# Shaping a Minibinder Against a DUF5615 Protein

A tyrosine in the last strand of the target, a DUF5615 domain-containing protein from Planctomycetota, marks this binding site. The starting design, an 82-residue minibinder, paired its third strand with that strand and gathered a loop around the tyrosine.

Target sequence: MTQAAIQFHLDECIPERVAHGLRRLDRECTTTHEAELRGATDLDHVEYCRKHAKVLVTRDRDFLRIADQGHEHAGIIFWTEKHPPSQLVRDIDALCFQTTLAELRNAVIYV

Starting binder: MREEIEVEVDPDDSLEEIAEKVARSFDADNVEFPDVPDNNRVILAGRIKRRGGTRYIVIIIDRDDNGKIYRVIARLFDEELQ

Here is the predicted structure of the unmutated complex.
């Protein structure tokens, strides 16, 4: 068994308890505040994630447009809000068992 | 235990048609996933309901530059959803 060491970055619109939930499951993540990205543009967030090989977690469709424009990234998880934040945490955790960093590169993941 | 299959699809299949083929491949009642737009590589994290309960499923859909599907991989996660 090989599990990719997937790390996440949460944009400012993702509830802080998602970060707490992920950390309780030993999934490494950063928030916008922790990365000193408060007030940063969406593209700044994408570049931060690309440079640090972090999967971006968001509910903002602007990131989908950035991906469609061909900007490289380490993966974007788009939370459709069909399920609440506690389920988002579980979905992301399950994703870590079902995918690899290589498969997530430049992919958009809908949860 | 993770089950993985390559699902036979048509290049022009809709997401609904892919979901039906995935469900049939796993002998499942249905596959639930979020509403999504078309993109080159899309990963759908969803749920599949079959005998023995609901499980997490990931569907990886690859499209060429013309939007034609050339590969669909489905992975069923053995852990039961609560």
């Amino acid at each position: 068994m090989t599990q990719a060491a997937i790390q996440f970055h949460l944009d400012e619109c993702i509830p802080e308890r998602v970060a707490h939930g992920l950390r309780r499951l030993d999934r490494e993540c950063t928030t916008t505040h922790e990365a000193e990205l408060r007030g940063a543009t969406d593209l700044d967030h994408v570049e931060y994630c690309r440079k640090h090989a972090k999967v971006l977690v968001t509910r903002d469709r602007d990131f989908l447009r950035i991906a469609d424009q061909g900007h490289e990234h380490a993966g974007i998880i788009f939370w459709t809000e069909k399920h609440p934040p506690s389920q988002l945490v579980r979905d992301i955790d399950a994703l870590c068992f079902q995918t690899t960093l290589a498969e997530l590169r430049n992919a958009v993941i809908y949860v | 235990m993770r089950e993985e299959i390559e699902v036979e699809v048509d290049p022009d299949d809709s997401l609904e048609e892919i979901a039906e083929k995935v469900a049939r491949s796993f002998d499942a009642d249905n596959v639930e996933f979020p509403d999504v737009p078309d993109n080159n590589r899309v990963i759908l994290a969803g749920r599949i309901k079959r005998r023995g309960g609901t499980r997490y499923i990931v569907i990886i859909i690859d499209r060429d530059d013309n939007g034609k599907i050339y590969r669909v991989i489905a992975r069923l996660f053995d852990e039961e959803l609560q």

All structures and outcomes here were computed, not measured. Each round made substitutions in the baseline, the best binder so far, and only those of an improved variant were carried forward.

## Round 1: R2Y+R47Q+Y56Q

Binder R2, in strand 1, grazed target F97 and Q98. R47 in strand 3 formed a salt bridge with target D91, and Y56 in strand 4 hydrogen-bonded to target Q87. R2Y+R47Q+Y56Q was predicted to be neutral for binding. Y2 settled against F97 and Q98, perhaps offsetting the loss of those polar bonds.

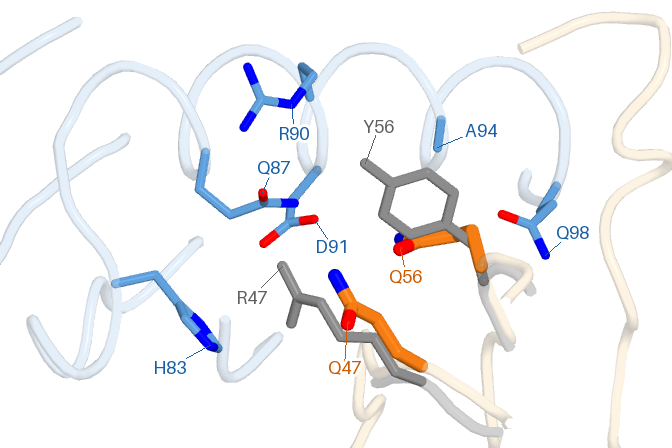
Y56Q and R47Q, with old side chains in gray, new ones in orange, and target residues including H83, Q87 and D91 in blue. Only one of the repeated predictions is pictured each time, with dashes for its possible hydrogen bonds; the text goes by what most predictions agree on, which may be fewer bonds.

## Round 2: P37E

Binder loop residue P37 rested on the target's tyrosine, Y110. For binding to the target, P37E was computed to be beneficial, and it entered the baseline. E37 formed a salt bridge with target R61 and a backbone hydrogen bond to Y110, while binder R41 gained backbone pairing with target V108. Proline restricts the backbone and lacks an amide hydrogen, so its removal may have mattered more than the added charge.

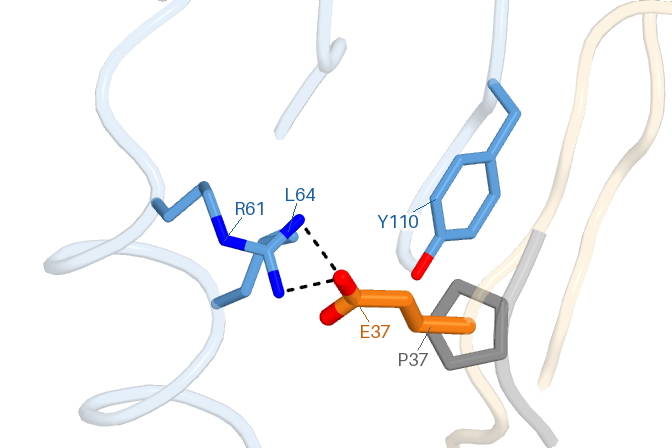
P37E beside target R61, L64 and Y110.

## Round 3: F77L

Binder F77, in strand 5, lay against target helix residues A94, F97 and Q98. For the F77L variant, binding was expected to be on par with the baseline's. Leucine reached the same residues, suggesting that an aromatic ring was unnecessary.

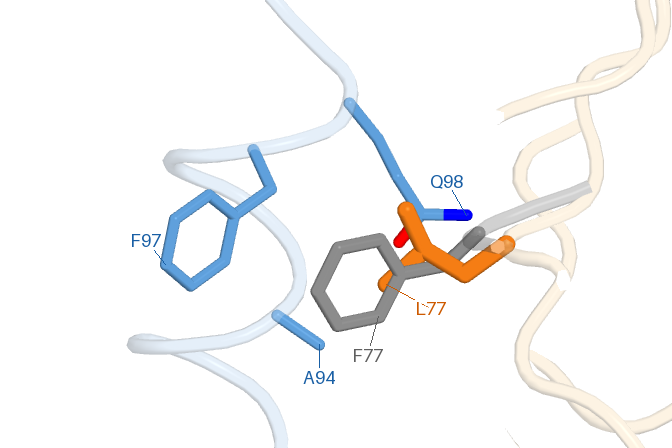
F77L beside target A94, F97 and Q98.

## Round 4: E37W+N39F+F77H

In the binder's loop, E37 paired with target R61 and N39 hydrogen-bonded to target Y110, while F77 met the target helix. In silico, E37W+N39F+F77H left affinity essentially unaltered. W37 lost the salt bridge but kept its backbone bond, and H77 retained the helix contacts. F39 traded its hydrogen bond for packing against target L64, A67, D68 and V108, so gains and losses may have cancelled.

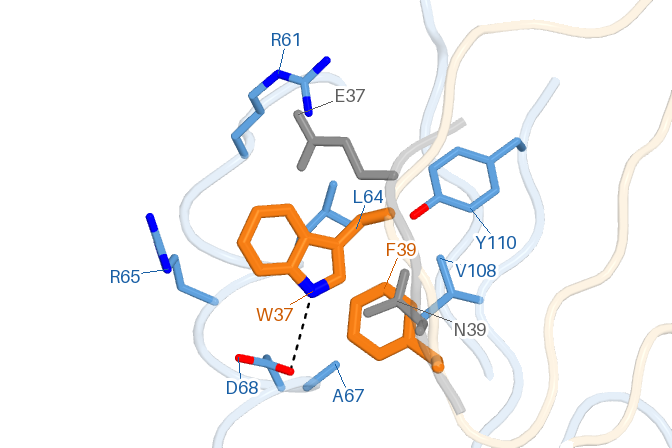
N39F and E37W near target R61, L64, D68 and Y110.

## Round 5: L44R+F77N

Binder L44, in strand 3, touched target Y110, and F77 covered target A94, F97 and Q98. The L44R+F77N variant was predicted to bind less strongly than the baseline. R44 still reached Y110, whereas N77 kept only Q98. Both substitutions replaced hydrophobic side chains with polar ones that are costlier to bury, and either could have been responsible.

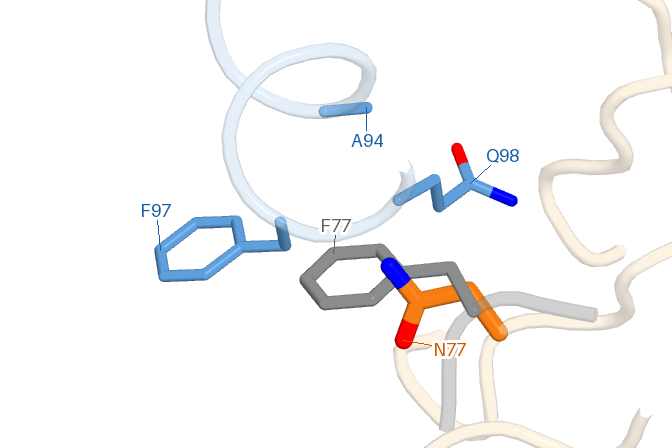
F77N with target A94, F97 and Q98.

## Round 6: R2Y+A45L

Binder R2 skimmed target F97 and Q98, while A45 in strand 3 shared a backbone hydrogen bond with target Y110. With R2Y+A45L in place, modelled binding was stronger than for the baseline, and both were kept. L45 preserved that bond and packed against target D91 and V111, Y2 leaned on Q98, and binder Y56 gained a hydrogen bond to D91. Fuller packing probably helped, though neither substitution was tested alone.

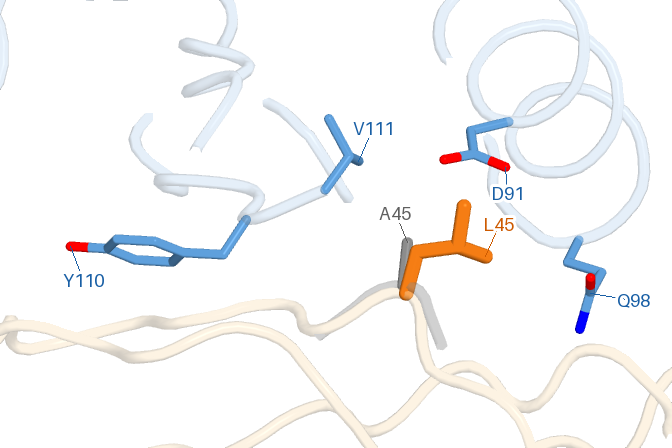
A45L among target D91, Y110 and V111.

## Round 7: F33Y+Y56F+R75T

Binder loop residue F33 brushed target K82, and Y56 hydrogen-bonded to target Q87 and D91. R75, in strand 5, bonded to target Q98 and formed a salt bridge with target E103. F33Y+Y56F+R75T was predicted to be highly unfavorable for binding. The variant could not be placed reliably, leaving its contacts unknown. Removing the hydroxyl of Y56 and the charge of R75 may have cost polar anchors.

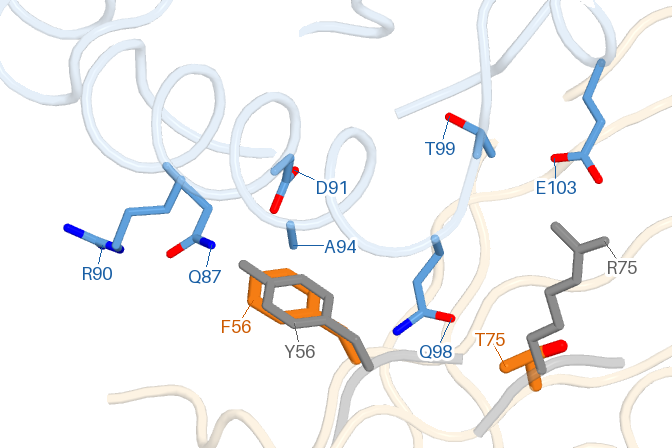
Y56F and R75T with target Q87, D91, Q98 and E103.

## Round 8: E37K+N39G+F77L

Binder E37 paired with target R61, N39 contacted target V108 and Y110, and F77 met target F97 and Q98. For binding to the target, E37K+N39G+F77L was computed to be neutral. K37 put a positive charge near R61, G39 made no lasting contact, and L77 held Q98, adding a backbone hydrogen bond. The contacts suggest a loss that did not appear, so these loop side chains may have contributed little.

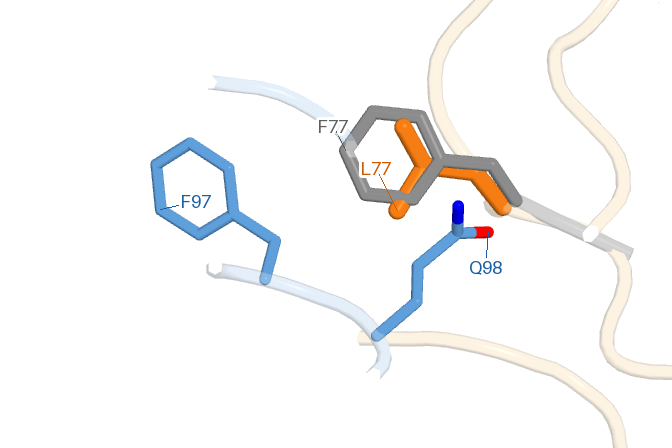
F77L near target F97 and Q98.

## Round 9: L44Y+V58P+L76R

Binder L44 lay on target Y110, V58 in strand 4 pressed against target Q98, and L76 in strand 5 just reached Q98. For the L44Y+V58P+L76R variant, binding was expected to be far weaker than the baseline's. No dependable model of the complex emerged. Proline may have disrupted the sheet's hydrogen bonding, but the other substitutions could also have contributed.

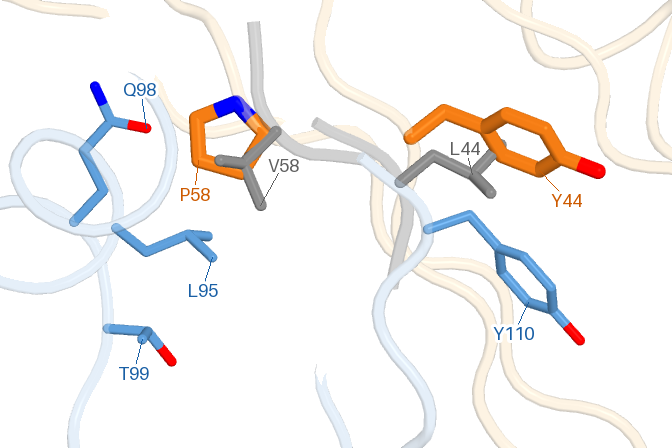
V58P and L44Y with target L95, Q98 and Y110.

## Round 10: F77L

In the current baseline, binder F77 contacted target F97 and Q98. In silico, F77L did not appreciably alter affinity. L77 touched only Q98, implying that contact with F97 was dispensable.

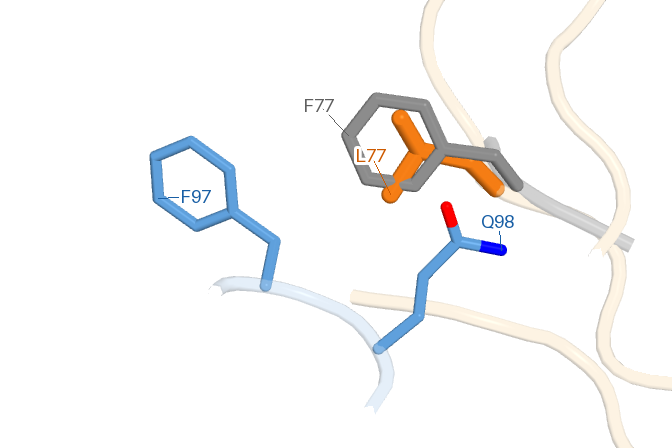
F77L alongside target F97 and Q98.

## Round 11: P34M+F77V

Binder loop residue P34 nestled among target T80, Y110 and V111, while F77 met target F97 and Q98. The P34M+F77V variant was predicted to bind much less strongly than the baseline. M34 touched target T80 and K82 but left Y110 and V111. V77 kept only Q98, and the backbone of binder R75 lost its bond to Q98. Since leucine at 77 had shed F97 harmlessly, the proline's loss seems the likelier cause, although valine was not tested alone.

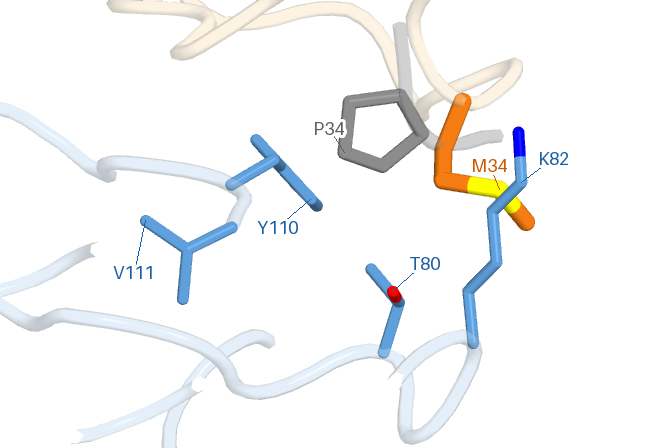
P34M among target T80, K82, Y110 and V111.

## Round 12: D35P+V36A+R41K

In the binder's loop, D35 grazed target T80 and Y110, and V36 rested on Y110. R41, in strand 3, touched target A107 and paired with target V108. With D35P+V36A+R41K in place, modelled binding was far stronger, and the variant became the baseline. P35 packed against T80, A36 retained Y110, and K41 added a hydrogen bond to the backbone of target E103. Proline may have stiffened the loop in a suitable shape while lysine secured the strand, but their effects cannot be separated.

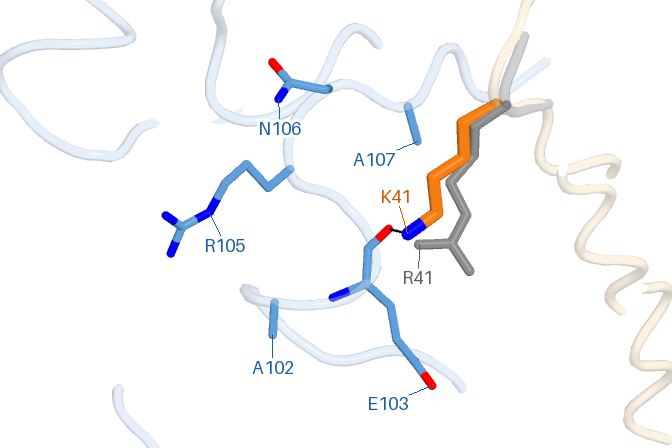
R41K near target E103, R105, N106 and A107.

## Round 13: E32Q+L45Y+L76V

Binder E32, in strand 2, and L76 lightly touched target K82 and Q98, respectively. L45 fitted against target D91, L95 and V111. E32Q+L45Y+L76V was predicted to be unfavorable for binding. Y45 kept those neighbors but lost its backbone bond to target Y110, and binder Y56 lost its bond to D91. Q32 had no stable partner, and V76 remained marginal. The bulky tyrosine may have wedged the paired strands apart.

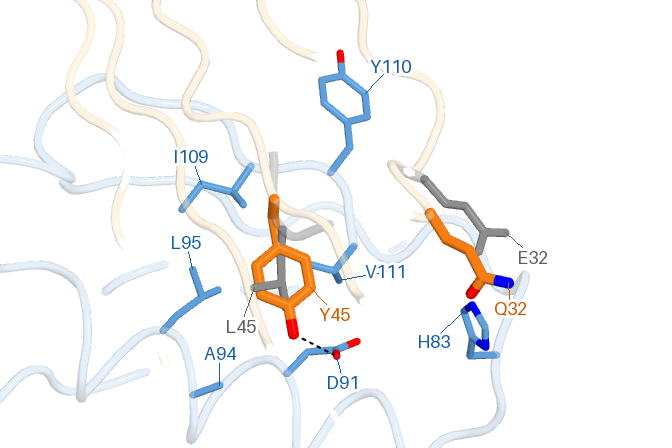
L45Y and E32Q with target D91, L95, Y110 and V111.

## Round 14: V58A+I60F+F77L

Binder V58 and F77 both met target Q98, while I60 in strand 4 scarcely reached target E103. For binding to the target, V58A+I60F+F77L was computed to be beneficial, and all were carried forward. F60 lay against target T99 and E103, A58 kept Q98, and L77 added a backbone bond to it. Binder K41 also gained contacts with target R105 and N106. F77L alone had been neutral earlier, which points tentatively to the new ring and its smaller neighbor.

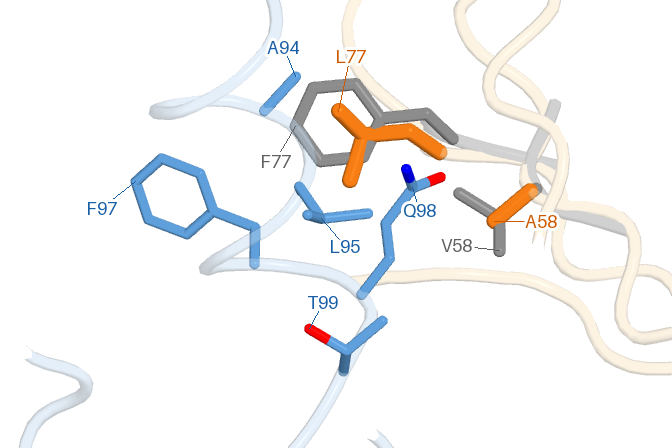
F77L and V58A near target F97, Q98 and T99.

## Round 15: A23V+G53K

Neither A23, in the binder's helix, nor G53, in a loop, consistently touched the target. For the A23V+G53K variant, binding was expected to be on par with the baseline's. The new side chains also stayed clear of the target, which probably explains the result.

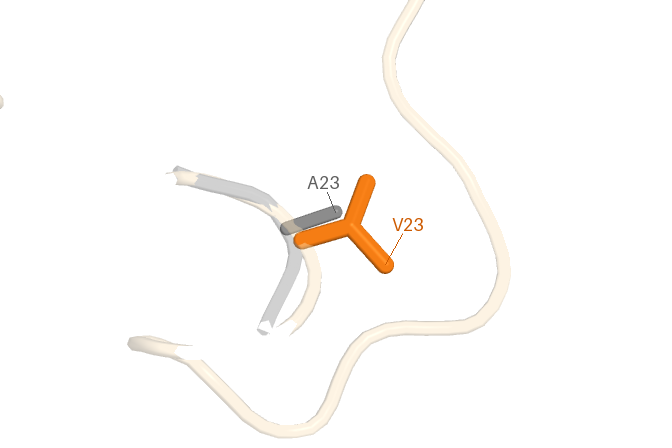
A23V, with no target residue close enough to draw.

## Round 16: I43N

Binder I43, in strand 3, packed against target A107 and I109 and paired its backbone with target V108 and Y110. In silico, I43N sharply lowered affinity. N43 kept the pairing and I109, even adding a hydrogen bond to V108, but lost A107. Binder P34 and N39 also lost their packing with target T80 and V108, respectively. The extra bond probably could not repay the cost of burying a polar amide in a hydrophobic patch.

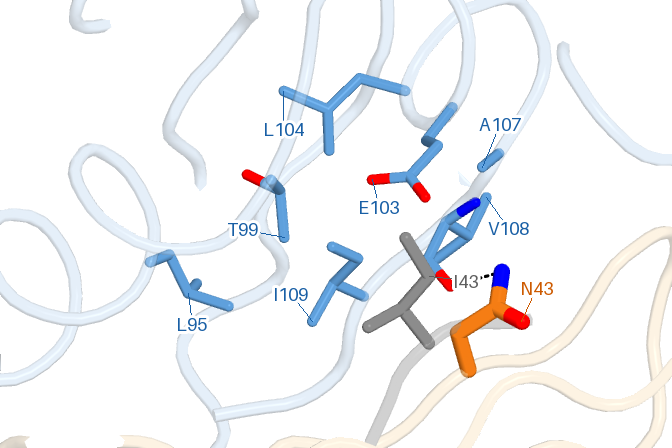
I43N among target L95, L104, A107 and I109.

## Round 17: V42E+R47T+Y56H

Binder V42, in strand 3, touched target Y110. R47 bonded to target H83 and D91, and Y56 to target Q87 and D91. The V42E+R47T+Y56H variant was predicted to bind far less strongly than the baseline, and its position on the target was uncertain. Other replacements at 47 and 56 had been tolerated in round 1, so a charge beside Y110 is a plausible but unproven cause.

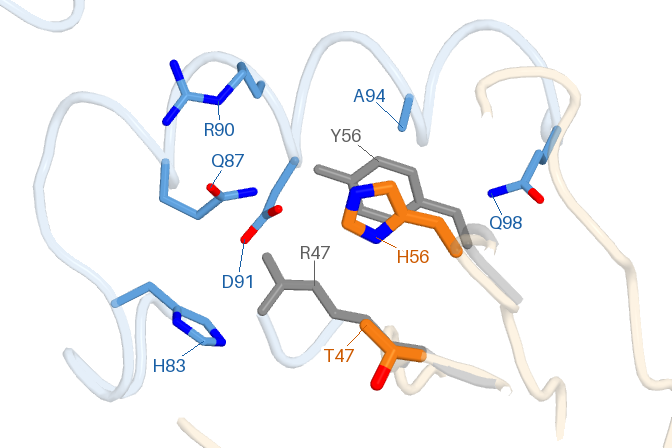
Y56H and R47T, laid onto the earlier design's pose, near target H83, Q87 and D91.

## Round 18: E32D

Binder E32 formed a salt bridge with target K82. With E32D in place, modelled binding was about the same as for the baseline. D32 kept the bridge, presumably because the flexible lysine could accommodate a shorter partner.

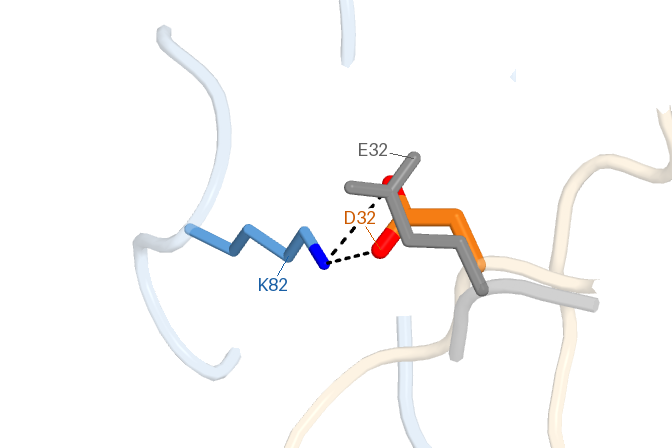
E32D beside target K82.

## The resulting design

The best design overall came from round 14. It carried R2Y+D35P+V36A+P37E+R41K+A45L+V58A+I60F+F77L and was predicted to bind far more strongly than the starting design, with a confidently modelled interface.

Final binder: MYEEIEVEVDPDDSLEEIAEKVARSFDADNVEFPPAEDNNKVILLGRIKRRGGTRYIAIFIDRDDNGKIYRVIARLLDEELQ

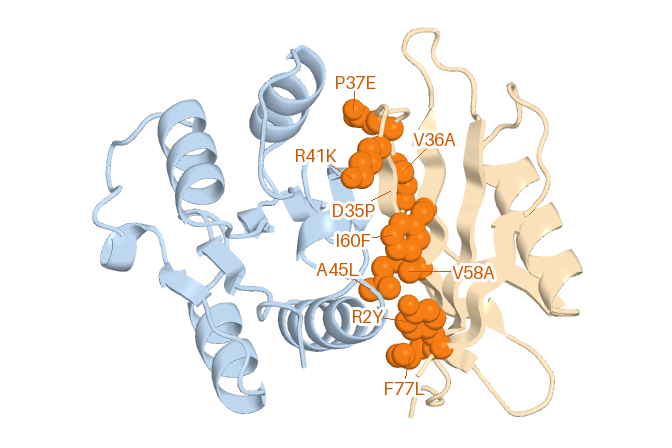
The final complex, with the target pale blue, the binder pale orange, and side chains that differ from the start as orange spheres.

## What this target wants from a binder

The predictions favor a binder strand, positions 41 to 45, paired with the backbone of target V108 and Y110. The clearest requirement is a hydrophobic side chain at 43, facing target A107 and I109. Grouped substitutions suggest nonpolar residues at 42 and 44, leucine at 45, and lysine at 41 reaching the target's backbone.

In the binder's loop, they favor prolines at 34 and 35, alanine at 36, and a non-proline residue at 37, whose charge seems secondary. Facing the target's helices, the favored design keeps the polar bonds of R47, Y56 and R75, with an aromatic ring at 60 beside a small residue at 58. Leucine and phenylalanine serve equally at 77.

Above all, the predictions argue against a polar residue at binder position 43. With less certainty, they discourage charges at 42 or 44, tyrosine at 45, proline in strand 4, replacing P34, and removing the polar groups of Y56 and R75 together.